Mutating a nanobody against the UPF0235 protein BWX66_01498

The nanobody covers a patch of beta strand on the bacterial UPF0235 protein BWX66_01498, along with nearby loops and part of a helix. All structures and outcomes here are computed, and none has been checked by experiment.

Target sequence: MSWIEQRNDGVVVLISVRPRASRSAVTGISGGRLRVEVNSAPQDGEATRQALETLAKAVGAKASDATLLQGATNRHKVVFIAGVQVDECKKRLGID

Starting nanobody: EVQLVESGGGLVQAGGSLRLSCVASGIIISTANLAWYRQPPGNERDWVATISNRVTLYADSVKGRFTVSRDNAKNTLYLQMNSLEPEDTATYYCWDQLHSIWGQGTLVTVSS

Numbering runs sequentially along each chain and follows no antibody scheme. At the start, binder Asn33, Tyr37, Trp47, Thr50 and Gln97 hydrogen-bond to the target backbone between Ala66 and Ala72. Binder Trp95 and Trp102 rest against target Ala72 and its neighbours, while binder Arg54 forms a salt bridge with target Asp9. Mutations are always in the binder, and each variant is compared with its parent, the best design so far.

What does S52N+L57F do in CDR2?

Prediction: Affinity rises, and this variant becomes the parent. Ser52 only grazes target Thr67, whereas the longer Asn52 hydrogen-bonds to it. Leu57 lies against target Arg7 and Leu69; Phe57 lies against Leu69 and Phe80, a nonpolar pair that plausibly suits an aromatic ring. Binder Val55 loses contact with target Thr67 and Phe80. This comparison cannot divide the credit between the mutations.

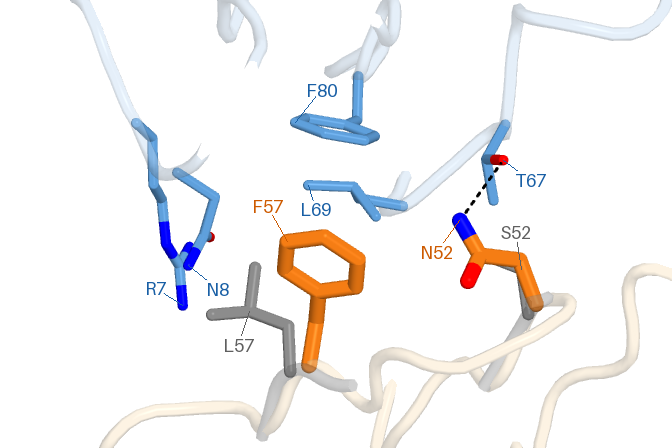
S52N+L57F near target Thr67, Leu69 and Phe80, with old side chains gray, new ones orange and target residues blue. Each close-up shows one of several predicted models, with close polar atoms joined by dashes; some don't hold up in repeat predictions, and the text doesn't count them.

How does F57T+S100D fare?

Prediction: It comes out far behind, with no reliable placement on the target. Threonine probably cannot replace the ring against target Leu69 and Phe80. In CDR3, Asp100 may also bring a repelling charge to where Ser100 brushes target Asp44.

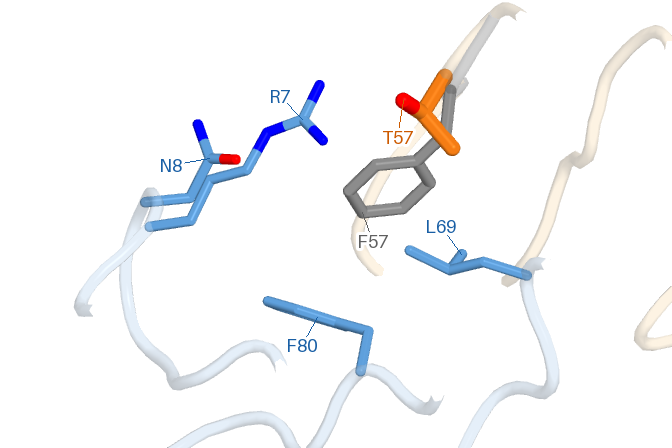
F57T laid onto the parent's pose, near target Leu69 and Phe80.

What follows from W95F in CDR3?

Prediction: Modelled affinity falls steeply, and the binding geometry becomes uncertain. Trp95 covers target Leu68 and Ala72. Phenylalanine is also aromatic, so the size or shape of the indole appears to matter.

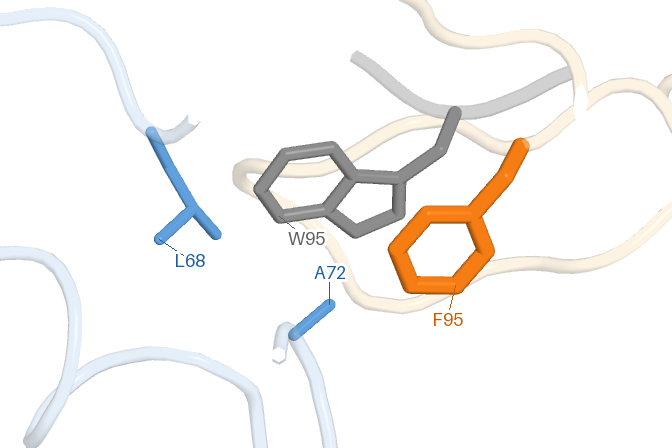
W95F beside target Leu68 and Ala72.

How does F57H compare?

Prediction: It is inferior by the score. His57 still touches target Leu69 and Phe80, but its smaller, more polar ring may suit them less. Elsewhere, binder Asn33 loses its hold on target Thr67, while binder Thr50 gains a hydrogen bond to the backbone of target Leu68.

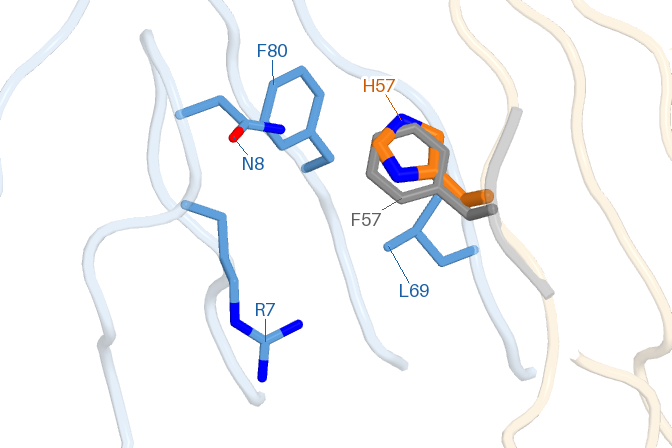
F57H beside target Leu69 and Phe80.

What happens with T50H+F57R?

Prediction: Computed affinity is lower, and the nanobody shifts. Thr50 bonds to the backbone of target Leu69, whereas His50 bonds to target Thr67. Arg57 keeps target Phe80 but trades Leu69 for a salt bridge with Asp9. Binder Tyr37 gains contact with target Leu68, and binder Asn33 leaves target Ala66 and Thr67 for Ser64. The new interactions apparently fail to repay the losses.

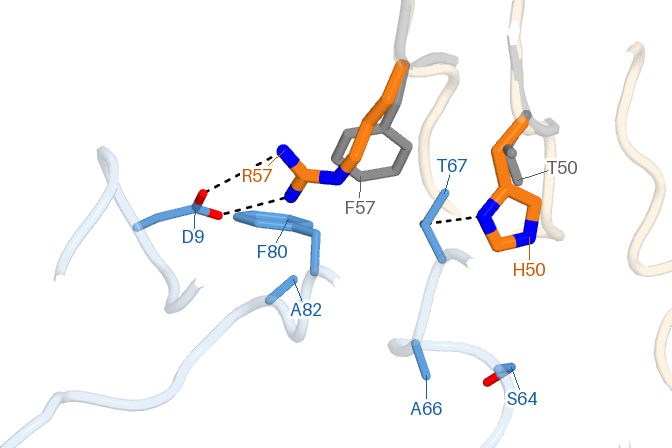
T50H+F57R near target Asp9, Thr67 and Phe80, with the parent laid onto the new pose.

What is the effect of N52L+F57W+L98V+S100G?

Prediction: The combination is very damaging, and no dependable complex emerges. Leucine lacks the amide with which Asn52 bonds to target Thr67, and Trp57 may crowd target Leu69 and Phe80. The parent's Leu98 and Ser100 hardly reach the target. No single cause can be isolated.

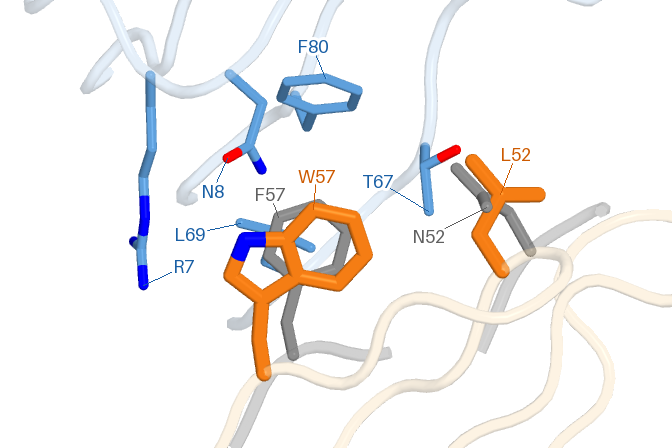
N52L+F57W near target Thr67, Leu69 and Phe80.

Where does N52Y+F57Y land?

Prediction: It lands far behind the parent. Tyr52 leans on target Thr67, and its hydrogen bond goes to the backbone of target Ser64 instead. Tyr57 retains contact with target Leu69 and Phe80. These modest changes do not explain so large a drop.

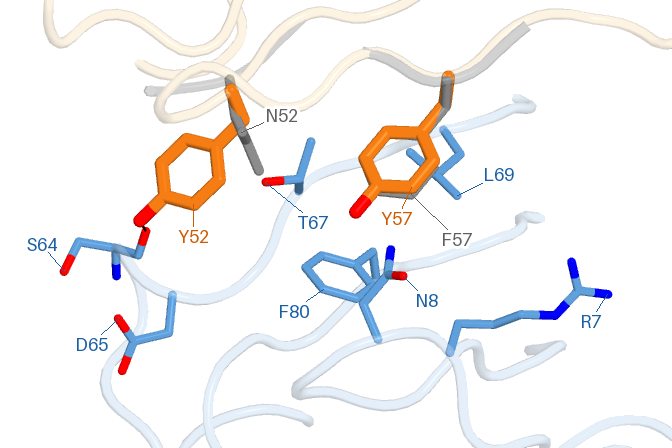
N52Y+F57Y near target Ser64, Thr67, Leu69 and Phe80.

What comes of N33S+T50I+V55I+F57W?

Prediction: Expected affinity falls sharply, leaving no trustworthy pose. In CDR1, serine may be too short to reproduce the bonds from Asn33 to target Ala66 and Thr67. Ile50 removes a hydroxyl beside target Leu69, and positions 55 and 57 both gain bulk. Their separate effects are unresolved.

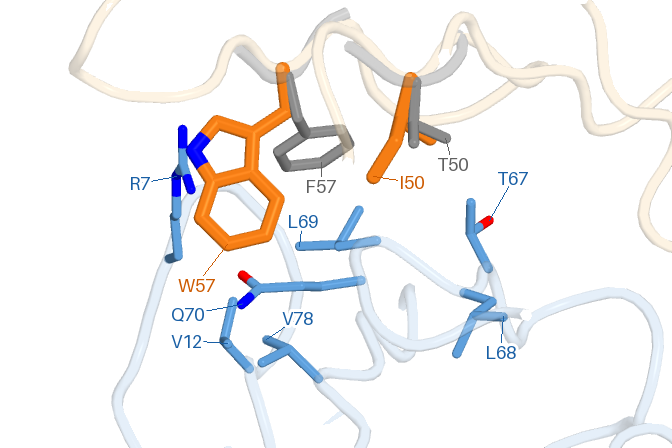
T50I+F57W laid onto the parent's pose, near target Thr67, Leu68 and Leu69.

How does T50L+F57Y+Q97K+S100V perform?

Prediction: It is far inferior by the score and cannot be placed with confidence. The parent's Gln97 touches target Leu52 and Thr67 and bonds to the backbone of Ala66 and Leu68. Its amide can both donate and accept hydrogen bonds, while a lysine side chain only donates. That could contribute, as could the accompanying mutations.

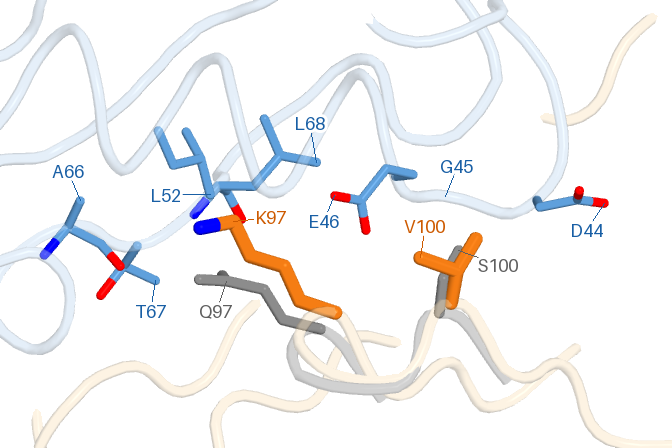
Q97K+S100V laid onto the parent's pose, near target Asp44, Leu52, Ala66 and Leu68.

What does V55I do alone?

Prediction: It comes out ahead and is carried forward. Val55 in CDR2 scarcely reaches target Asn8, whereas Ile55 sits against both Asn8 and Phe80. The extra carbon probably fills space at this edge of the interface. Any such benefit is hidden in the earlier combination containing V55I.

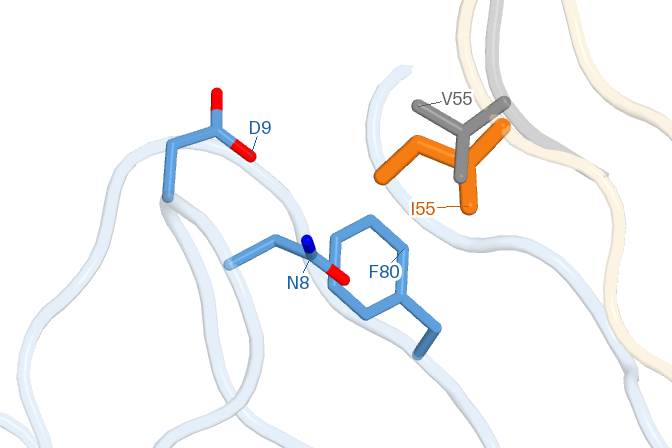
V55I beside target Asn8, Asp9 and Phe80.

What about I55F+F57Y+Q97L+S100N?

Prediction: Modelled affinity is much lower, with no settled pose. Leu97 has no amide to offer the backbone of target Ala66 and Leu68, and Phe55 may be too bulky beside target Asn8 and Phe80. Neither explanation is tested separately.

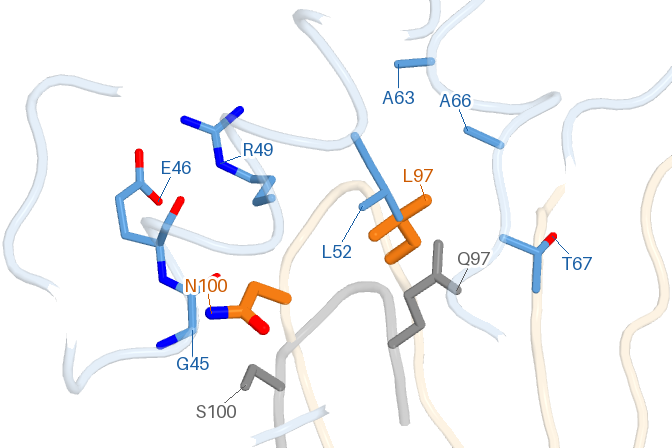
Q97L+S100N near target Gly45, Leu52, Ala66 and Thr67.

What happens when F57L restores the starting residue?

Prediction: Computed affinity falls. Leu57 returns to target Arg7 and Leu69, giving up Phe80. Binder Asn33 also loses its bonds to target Ala66 and Thr67, and binder Ile55 parts from target Asn8. This isolated reversal supports a contribution from Phe57 itself.

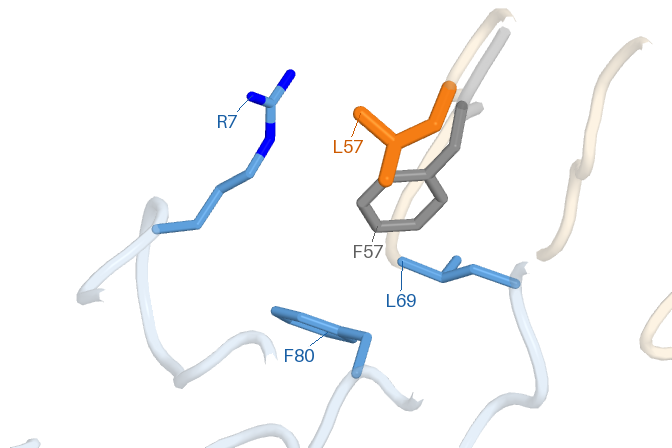
F57L beside target Arg7, Leu69 and Phe80.

How does I55V+F57I turn out?

Prediction: The pair is strongly damaging. Val55 keeps target Phe80 but loses Asn8, while Ile57 keeps target Leu69 but loses Phe80. Binder Asn33 lets go of target Thr67, although binder Arg54 gains target Ala82. Shrinking both side chains seems to leave the patch poorly covered.

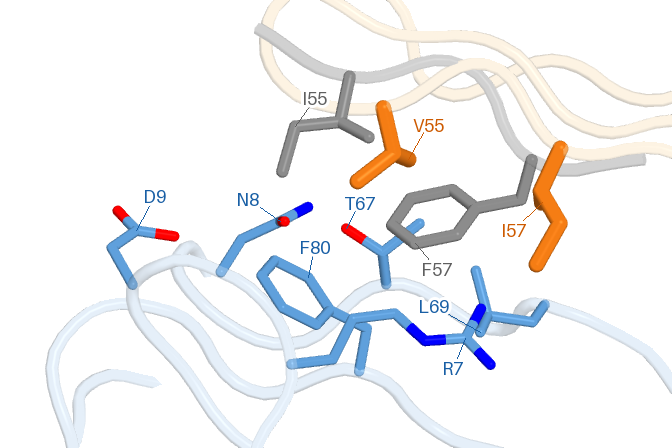
I55V+F57I near target Asn8, Leu69 and Phe80.

What results from I55N+F57G?

Prediction: The variant trails far behind, and its placement is uncertain. Glycine removes the ring facing target Leu69 and Phe80, and Asn55 puts a polar group near Phe80. Lost nonpolar contact is a likely cause.

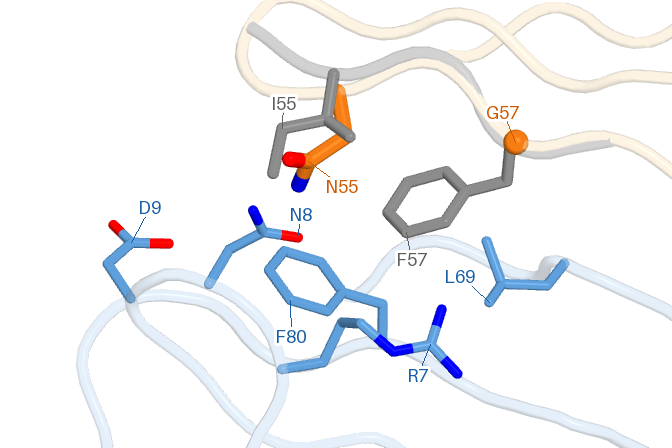
I55N+F57G laid onto the parent's pose, near target Asn8, Leu69 and Phe80.

Where does N52K+W95F stand?

Prediction: It is greatly inferior by the score, without a credible pose. Lysine replaces the short amide that bonds to target Thr67, and the ring over target Leu68 and Ala72 shrinks. Since W95F alone is very damaging in an earlier parent, this says little about Lys52.

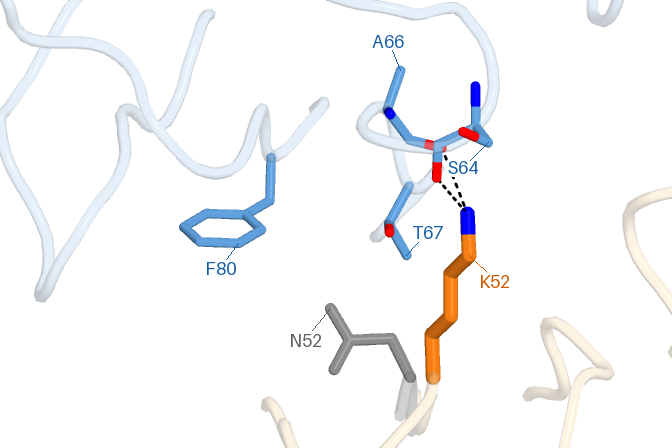
N52K near target Ser64, Ala66 and Thr67.

What does T50V+I55V change?

Prediction: Expected affinity falls a long way. Val50 touches target Thr67 and Leu69 but lacks the bond from Thr50 to the Leu69 backbone, and Val55 loses target Asn8. Binder Asn33 loses target Thr67, binder Tyr37 switches a backbone bond from target Gly71 to Leu69, and binder Arg54 gains a salt bridge with target Asp65. Undoing V55I probably explains part of the drop, and the rearranged hydrogen bonds may add to it.

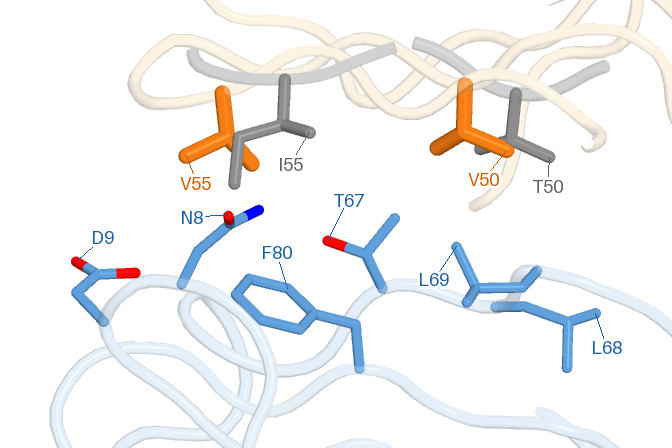
T50V+I55V near target Asn8, Thr67, Leu69 and Phe80.

How does I29V+A32S+I55L+L98R fare?

Prediction: It comes out ahead and becomes the parent. Leu55 touches target Asn8 and Phe80, as Ile55 does. Positions 29 and 32 in CDR1 make no lasting contact before or after. Leu98 makes none either, and Arg98 only skims target Arg49. Binder Thr50 even loses its bond to the backbone of target Leu69. The contacts do not explain the gain, and no one mutation can claim it.

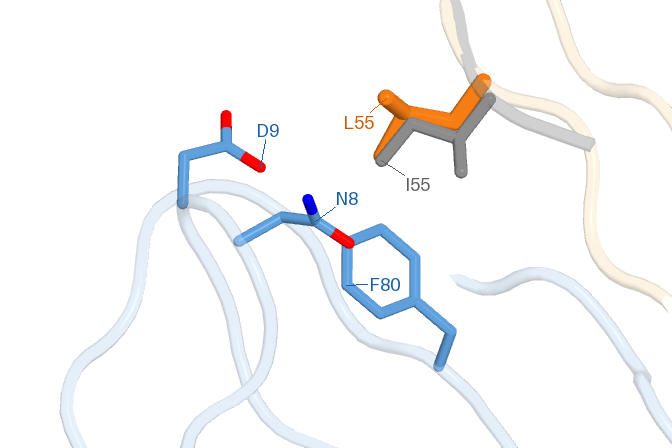
I55L beside target Asn8, Asp9 and Phe80.

This variant is the best overall, carrying I29V+A32S+S52N+V55L+L57F+L98R relative to the start. Its predicted affinity is far higher than the starting nanobody's, and its interface is modelled with confidence.

Final nanobody: EVQLVESGGGLVQAGGSLRLSCVASGIIVSTSNLAWYRQPPGNERDWVATINNRLTFYADSVKGRFTVSRDNAKNTLYLQMNSLEPEDTATYYCWDQRHSIWGQGTLVTVSS

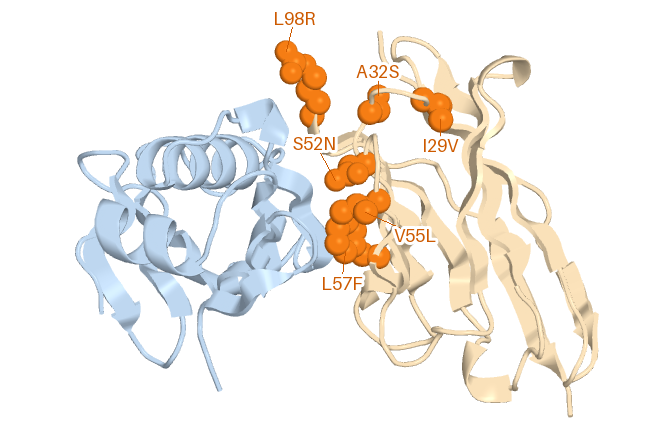
The final complex, with the target pale blue, the binder pale orange and side chains that differ from the start as orange spheres.

The predictions favor a binder that hydrogen-bonds along the target from Ala66 to Ala72 and covers the nonpolar side chains of Leu69 and Phe80. On the binder, that means amides at Asn33, Asn52 and Gln97, a small polar Thr50, and aromatics at Tyr37, Trp47, Trp95 and Trp102, with Arg54 facing target Asp9. Of these, only Trp95 is tested alone; the case for the others rests on contacts or combined mutations. Over target Phe80, the preferred binder residues are phenylalanine at 57 and leucine or isoleucine at 55.

The predictions argue against shrinking binder Trp95 or making position 57 smaller or more polar. More tentatively, they discourage tyrosine or tryptophan at 57 and replacing binder Asn33, Thr50, Asn52 or Gln97, since every combination that does so falls behind.